# Designing a minibinder against peptide methionine sulfoxide reductase MsrB

Target sequence: MTDIKTTTGSGTVQKSESEWRKELTPMQYAVLREKATERPFTGEYDHSFDPGTYVCAGCGQPLFESDDKFDSGCGWPAFSAPAAESSIAEERDVSHGMVRTEVLCAKCDGHLGHVFPDGPGPTGLRYCINSAALKLEPK

Starting binder sequence: MTEYERAWRIYRSFSPEMKEEFRRLQIEAVASGELDRLLAATGMSLEDVMNELRARLIKRFLARRRAAAQ

Here is the predicted structure of the unmutated complex.
């Protein structure tokens, strides 16, 4: 079986899917590589507001800051902005008969979740992100 | 206005104590299989089904609190 290497417009991490399977837990792989959505209220960071930087669980890219995390009441981690615009990539997602904007790690193309224009803060954005895609590096 | 925006306006008005109680109600509904029954019945994304469930749960939550205050 031949693994397909991922490519990005700006990403620097390229691994085969078999390499990813060896390095990631099953849930991390399901989310980052297979685009699964974790069950609500089950994620490590769903109801956690500890200070720090949320990095990609796959490649370590800084993705979100705890200062941008808010309580969305939804059962998944929510952020108002990425750590930097260049940290993430966005793609159109038409699955389930609706148009959503998929959010990807710009470095490794790992699936993170989706972004919606219905956020409560000055950005107007809600990045709805799977905990399994993230690792908190404490301050 | 989206289902999330509508629910968010109500949720934002909750005290911290109410938010914690409402979180427990949501966890109960997921554990009881209510989320999975809606998911099977609609075919919608998990996020969209959760939005629908949350709208139902807000009504249920407020009714419970009114009854408890009597």
């Amino acid at each position: 079986m031949t693994d397909i290497k991922t490519t990005t417009g700006s990403g620097t991490v390229q691994k085969s899917e078999s390499e990813w399977r060896k390095e990631l837990t099953p849930m991390q792989y399901a989310v980052l590589r297979e685009k699964a959505t974790e069950r609500p209220f089950t994620g490590e960071y769903d109801h956690s507001f500890d200070p720090g930087t949320y990095v990609c669980a796959g490649c370590g890219q800084p993705l979100f800051e705890s200062d941008d995390k808010f309580d969305s009441g939804c059962g998944w981690p929510a952020f108002s902005a990425p750590a930097a615009e260049s940290s993430i990539a966005e793609e159109r997602d038409v699955s389930h008969g609706m148009v959503r904007t998929e959010v990807l790690c710009a470095k490794c193309d790992g699936h993170l979740g989706h972004v919606f224009p219905d956020g409560p803060g000055p950005t107007g954005l809600r990045y709805c992100i799977n905990s399994a895609a993230l690792k908190l590096e404490p301050k | 206005m989206t289902e999330y925006e509508r629910a968010w306006r109500i949720y934002r008005s909750f005290s911290p104590e109410m938010k914690e109680e409402f979180r427990r109600l949501q966890i109960e509904a997921v554990a009881s299989g209510e989320l999975d029954r809606l998911l099977a019945a609609t075919g919608m994304s998990l996020e969209d089904v959760m939005n629908e469930l949350r709208a139902r749960l807000i009504k249920r939550f407020l009714a419970r609190r009114r009854a408890a205050a009597q």

All structures here, and all judgments of whether a change helps, harms or preserves binding, are computed rather than measured.

## Helices 4 and 1

Problem: How does N51T, in the binder's helix 4, compare with the starting design?

Solution: It scores above the start and becomes the running best. Neither Asn51 nor Thr51 holds a steady target contact. Nearby, binder Arg54 gains a hydrogen bond to the backbone of target Ser72 and packs against Gly73, so the benefit may be indirect.

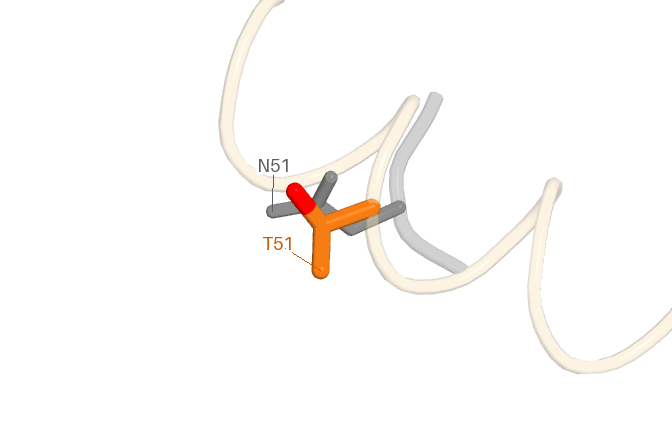
The N51T site, with the old side chain gray and the new one orange; target residues, blue in these close-ups, are too distant to appear. Dashes in these pictures mark polar contacts in a single prediction; some don't hold up in repeat predictions, and the text doesn't count them.

Problem: What does E47R do in the same helix?

Solution: Predicted affinity decreases sharply. Binder Glu47 packs on target Trp76, forms a salt bridge with Arg100 and hydrogen-bonds to His114. With Arg47 the binder adopts a different pose, against target Glu85, Ile88, Glu90 and Leu125. A positive charge facing Arg100 probably makes the original site unfavorable.

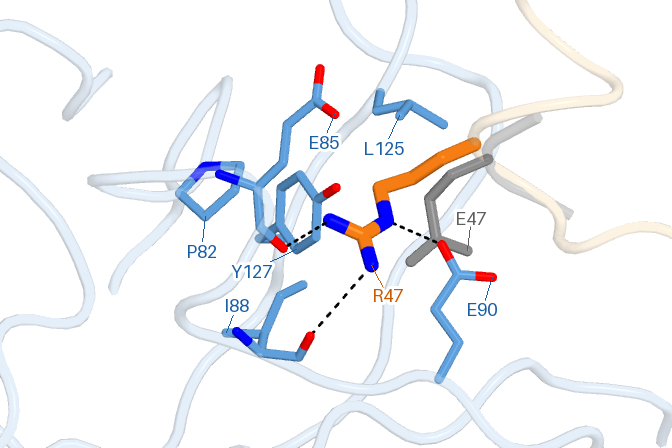
E47R with target Glu85, Ile88, Glu90 and Leu125, the old binder overlaid on the new pose.

Problem: What happens with W8A in helix 1?

Solution: The mutant is a better predicted binder and becomes the running best. Binder Trp8 hydrogen-bonds to the backbone of target Asp71 and packs on Ser72 and Pro120, whereas Ala8 only grazes Asp118. Binder Tyr4 also loses contacts, but Tyr11 now meets target Ser72, and binder Arg12 reaches Pro120 and the Asp118 backbone. Removing the bulky ring may let these neighbors settle against the target.

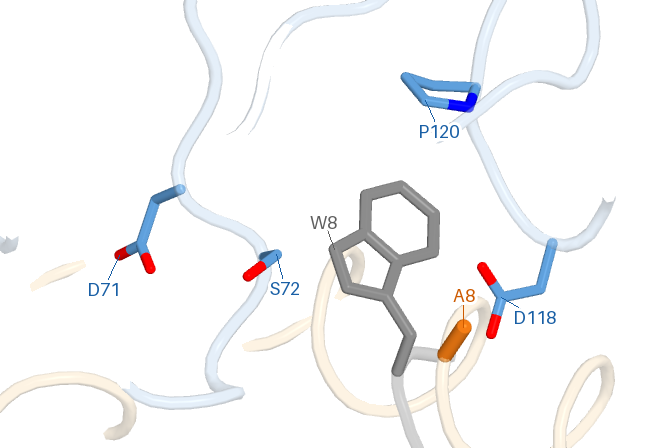
W8A with target Asp71, Ser72, Asp118 and Pro120.

Problem: How does R54Q, in helix 4, fare?

Solution: It scores below the running best. Binder Arg54 bonds to the backbone of target Ser72, packs on Cys74 and forms a salt bridge with Asp118. Gln54 bonds to the Ser72 and Gly73 backbones but has no charge, and binder Glu47 slips off target Phe116. The salt bridge seems worth having, even with the target's positive Arg126 close by.

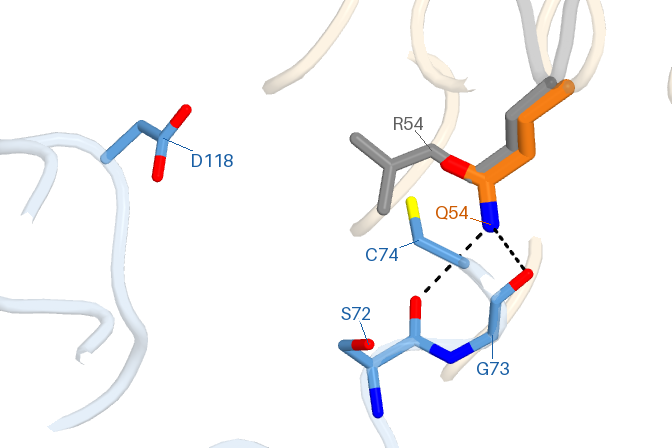
R54Q with target Ser72, Gly73, Cys74 and Asp118.

Problem: What is the effect of L46W/E47D in helix 4?

Solution: This mutant is expected to be a weaker binder. Like Leu46, binder Trp46 packs on target Thr37, Pro40 and Trp76. Asp47 keeps the salt bridge to target Arg100 but loses Thr37, Trp76 and His114. The shorter acid may lack reach, although the larger tryptophan could also be responsible.

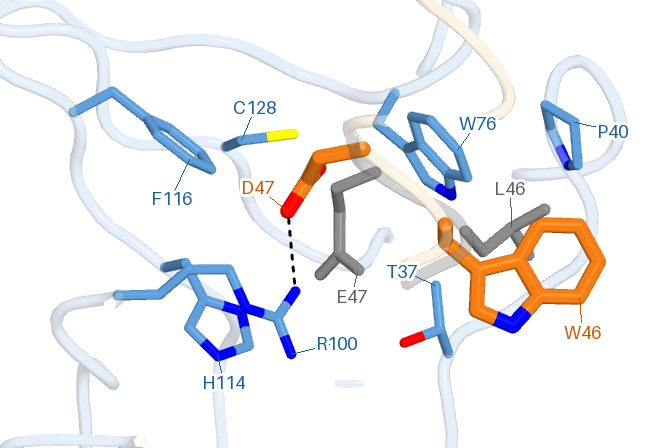
L46W/E47D with target Thr37, Pro40, Trp76, Arg100, His114 and Phe116.

## Polar contacts around the interface

Problem: Does D36E, in helix 3, change the prediction?

Solution: Predicted affinity is about the same, and the running best stays. Both Asp36 and Glu36 on the binder form a salt bridge with target Arg39, whose long, flexible side chain can presumably meet an acid of either length.

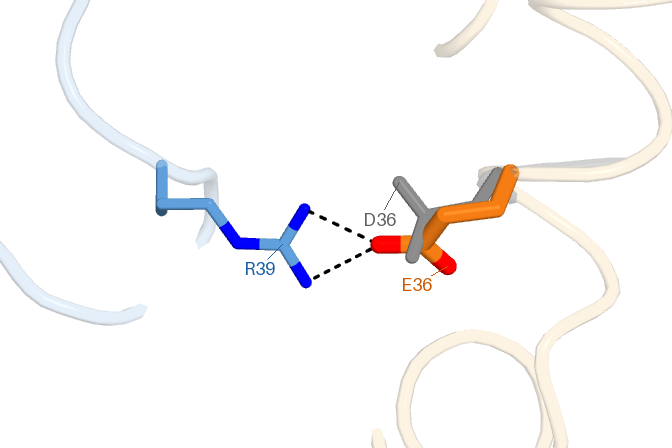
D36E with target Arg39.

Problem: How does A8V/S45A, in helix 1 and the loop before helix 4, compare?

Solution: It is a poorer predicted binder. Binder Val8 has no steady target contact. Ala45 still touches target His96 but, lacking serine's hydroxyl, cannot hydrogen-bond to Arg100, and binder Glu47 loses target Phe116. The missing bond is a plausible cause, though the two substitutions are not tested separately.

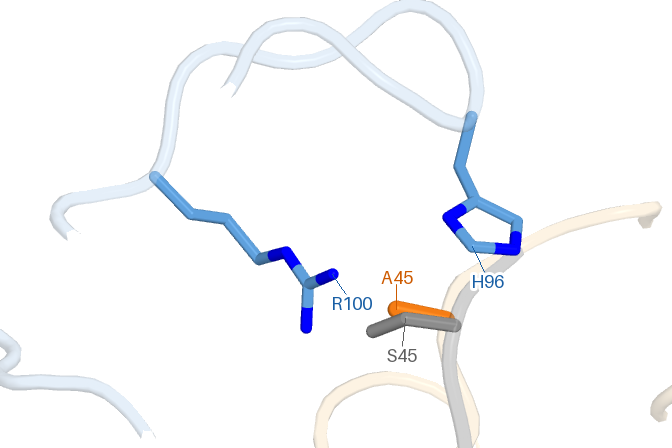
S45A with target His96 and Arg100.

Problem: What comes of K19R/T51N, in helices 2 and 4?

Solution: The mutant scores level with the running best and is not kept. Binder Arg19 turns a glancing contact with target Asp71 into a salt bridge, and the restored Asn51 hydrogen-bonds to target Arg126. The new bonds bring no net gain. The substitutions may offset each other, or Thr51 may matter less in this background.

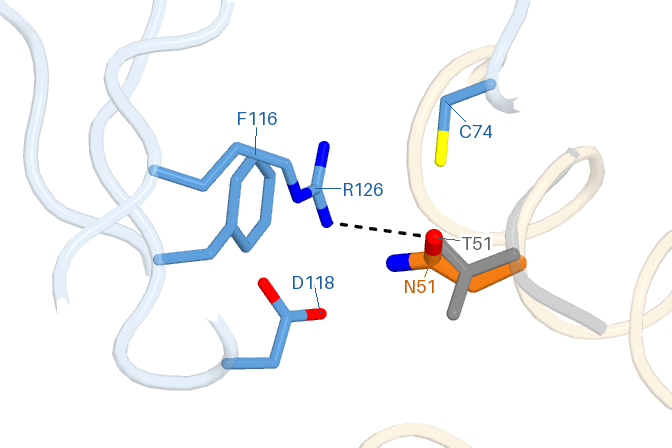
T51N with target Cys74, Phe116, Asp118 and Arg126.

Problem: What does D48Y do in helix 4?

Solution: Predicted affinity decreases. Both Asp48 and Tyr48 on the binder pack against target Met98, so the ring finds no new partner, while binder Glu47 loses its packing on target Thr37. The cost may come from disturbing that neighbor or from removing a negative charge near target Arg100.

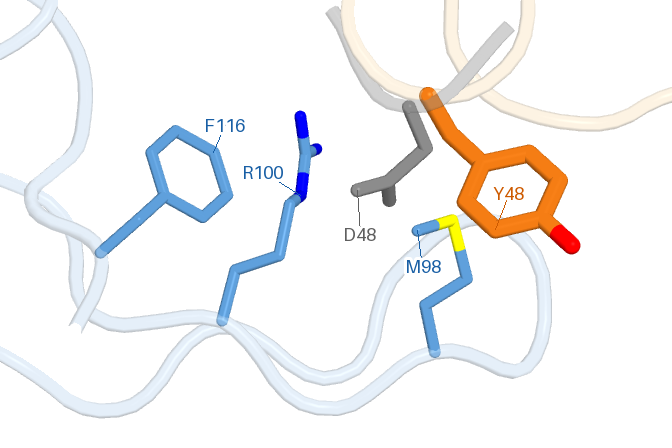
D48Y with target Met98, Arg100 and Phe116.

Problem: How does R12N/R23K, in helices 1 and 2, fare?

Solution: It scores far below the running best. Binder Asn12 loses arginine's hydrogen bond to the backbone of target Asp118 and hardly reaches Pro120. Lys23 packs on target Phe41 and bonds to His47, but the salt bridge with Asp46 disappears, as does binder Glu20's bond to His47. Arginine's reach and broad hydrogen-bonding tip may matter at either position or both.

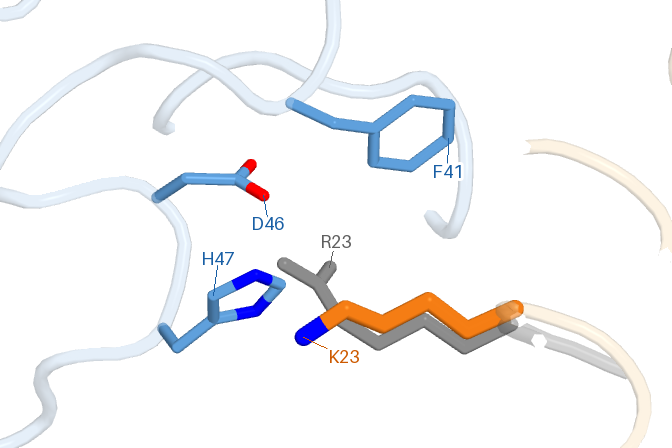
R23K with target Phe41, Asp46 and His47.

## The central patch and its flanks

Problem: What is the effect of M50F in helix 4?

Solution: The mutant is expected to bind more weakly. Binder Phe50 keeps methionine's contacts with target Pro40, Phe41 and Trp76 and adds Cys74, but binder Glu47 loses target Phe116. A rigid ring may fit this hydrophobic patch less well than flexible methionine, nudging the helix.

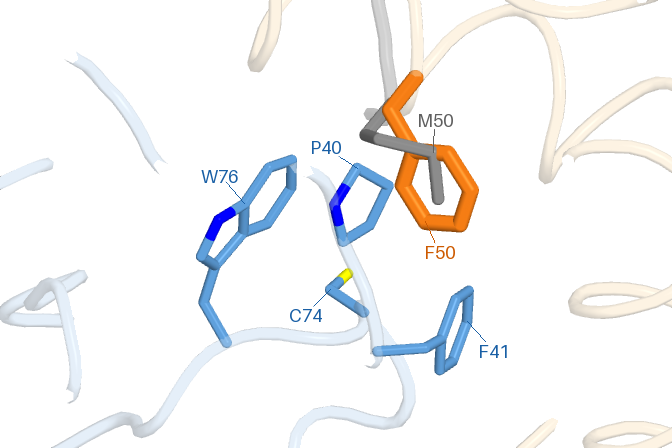
M50F with target Pro40, Phe41, Cys74 and Trp76.

Problem: What happens with Y11H/Q26A, in helices 1 and 2?

Solution: Predicted affinity increases, and this mutant becomes the running best. Binder His11 still packs on target Asp71, Ser72 and Gly73, without tyrosine's hydrogen bond to Asp71. Ala26 stays on target Phe41 but gives up a bond to the Gly73 backbone. Binder Ala8, Phe22 and Arg23 gain packing on target Asp118, Gly73 and Phe41, respectively. Smaller side chains may allow a closer fit, though neither substitution can be credited alone.

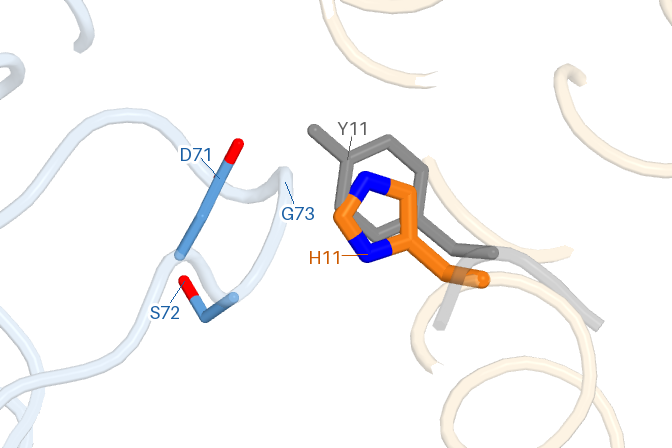
Y11H with target Asp71, Ser72 and Gly73.

Problem: How does E47K, in helix 4, compare with this running best?

Solution: It is a much poorer predicted binder. Binder Glu47's network with target Thr37, Trp76, Arg100, His114 and Phe116 is gone. The binder shifts to another pose, where Lys47 forms salt bridges with target Glu85 and Glu90. As with arginine, the likely cause is a positive charge at a site suited to an acid.

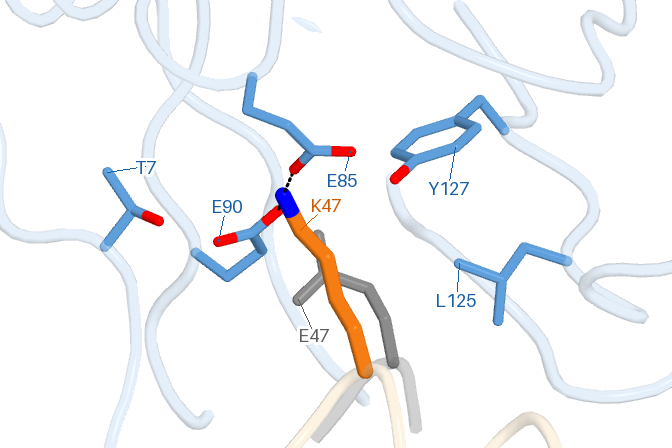
E47K with target Glu85, Glu90 and Leu125, the old binder overlaid on the new pose.

Problem: What does Y4E do in helix 1?

Solution: Predicted affinity is essentially unchanged, so Tyr4 stays. Either binder side chain only brushes target Asp118, suggesting that this position now contributes little. Elsewhere, a new salt bridge between binder Asp48 and target Arg100 brings no evident benefit.

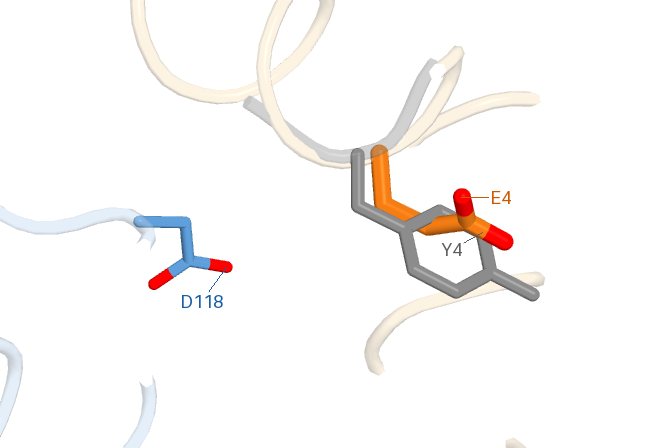
Y4E with target Asp118.

Problem: How does V30E, in helix 2, fare?

Solution: It scores about even with the running best and is not adopted. Binder Glu30 keeps valine's packing on target Phe41 and adds a salt bridge with Arg39, while binder Arg23 leaves Phe41. The charge pair may merely repay that loss and the cost of drawing both charges away from water.

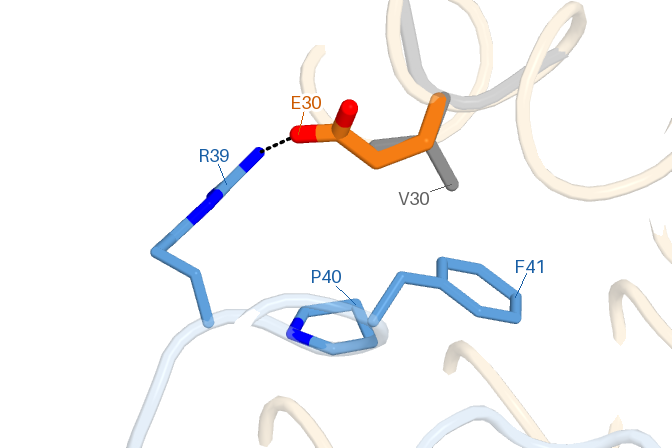
V30E with target Arg39, Pro40 and Phe41.

## Helix 2 and the face of helix 4

Problem: What comes of R24A/L46M?

Solution: The mutant is an equally good predicted binder, and the running best stands. Binder position 24 has no steady target contact with either residue. Met46 keeps leucine's packing on target Pro40 and Trp76 and trades Thr37 for Arg39, apparently an even exchange between similar hydrophobic side chains.

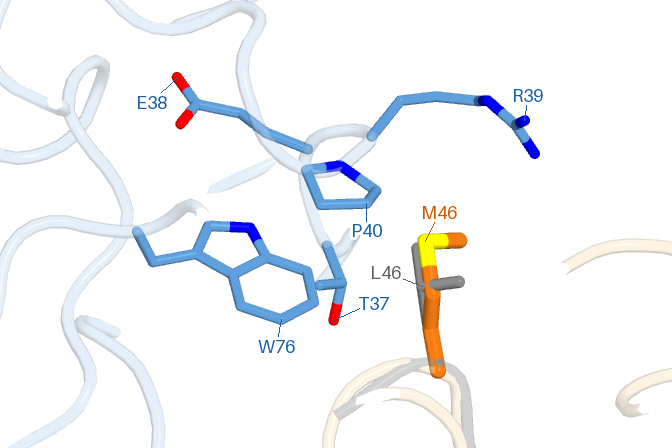
L46M with target Thr37, Arg39, Pro40 and Trp76.

Problem: And what of K19L/L46M?

Solution: Predicted affinity holds steady, and neither substitution is kept. Binder Leu19, like Lys19, makes only fleeting contact with target Asp71, so the charge there seems dispensable. Met46 again swaps target Thr37 for Arg39.

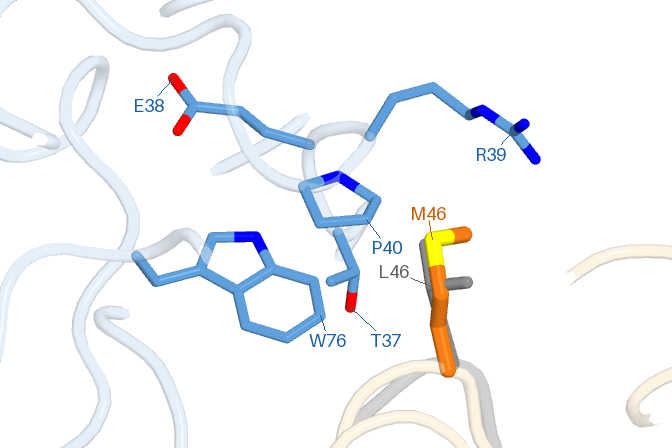
L46M, from the K19L/L46M mutant, with target Thr37, Arg39, Pro40 and Trp76.

Problem: What is the effect of A8N/M50L, in helices 1 and 4?

Solution: This mutant is expected to be a far weaker binder. Binder Asn8 adds a hydrogen bond to target Asp118, but Leu50 keeps only Pro40 and Trp76, losing Phe41 and Cys74. Binder Glu5, Phe22 and Arg23 lose packing too, and binder Glu20 comes near the like-charged target Asp71. Shorter, branched leucine may fill the patch poorly, or Asn8 may displace helix 1; the pair does not reveal which.

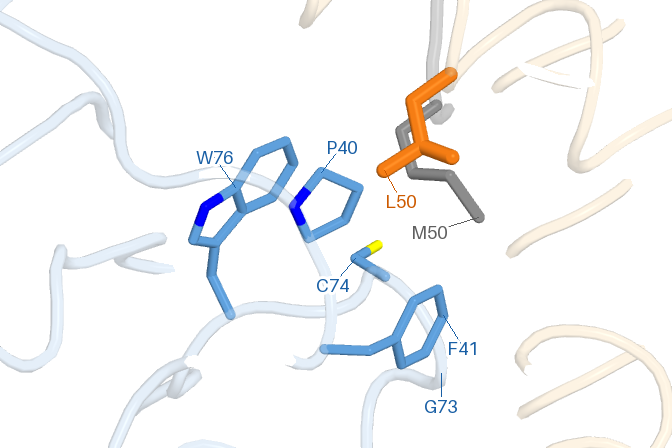
M50L with target Pro40, Phe41, Gly73, Cys74 and Trp76.

Problem: How does A31K/L46M compare?

Solution: It scores on a par with the running best, which is retained. Neither Ala31 nor Lys31 on the binder steadily touches the target, and Met46 once more holds target Arg39, Pro40 and Trp76. The similar outcome with different partner substitutions suggests that L46M itself is neutral.

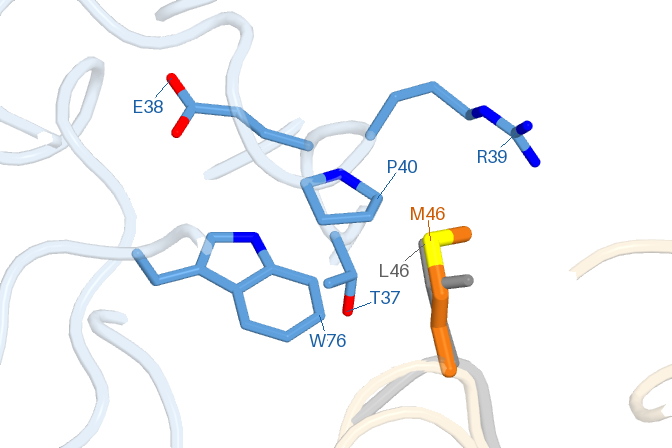
L46M, from the A31K/L46M mutant, with target Thr37, Arg39, Pro40 and Trp76.

## The complete interface

The best design overall carries W8A/Y11H/Q26A/N51T. It scores far above the start, and its interface is predicted with confidence.

Final binder sequence: MTEYERAARIHRSFSPEMKEEFRRLAIEAVASGELDRLLAATGMSLEDVMTELRARLIKRFLARRRAAAQ

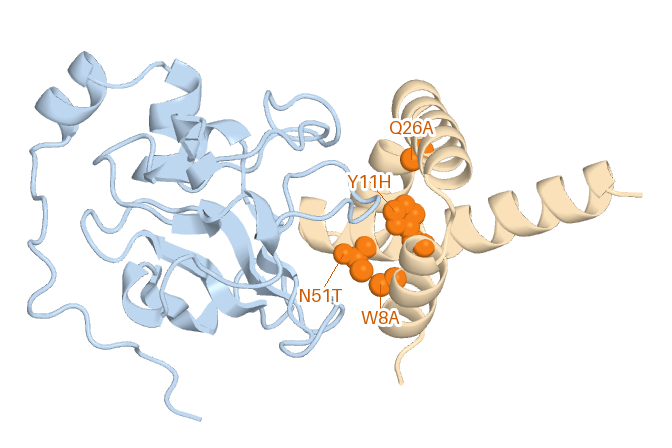
The final complex, with the target pale blue, the binder pale orange and the side chains that differ from the start as orange spheres.

The predictions favor a binder that covers the target's hydrophobic patch at Pro40, Phe41 and Trp76 with flexible side chains of moderate size. Methionine is the best of those tried at binder position 50, while leucine or methionine serves at 46. Binder Ala26, Ile27 and Val30 line target Phe41.

Beside that patch, the clearest preference is for glutamate at binder position 47, facing target Arg100 and His114. Binder Ser45 and Asp48 appear to support it. Arginine is favored at binder position 54, where it pairs with target Asp118. Binder Arg12, against the target's Asp118 backbone and Pro120, and binder Arg23, against target Asp46, are also worth keeping, though they are only tested together.

Near the target's loops at Asp71 to Gly73 and Asp118 to Pro120, the models favor less bulk: alanine at binder position 8 and, as a pair, His11 and Ala26. Thr51 helps early, without a clear direct role. Binder positions 4, 19, 24, 30, 31 and 36 tolerate the substitutions tried.

The predictions argue most firmly against a positive charge at binder position 47, and also against the aromatic rings tried at 48 and 50. An added hydrogen bond or salt bridge does not by itself ensure a better predicted binder.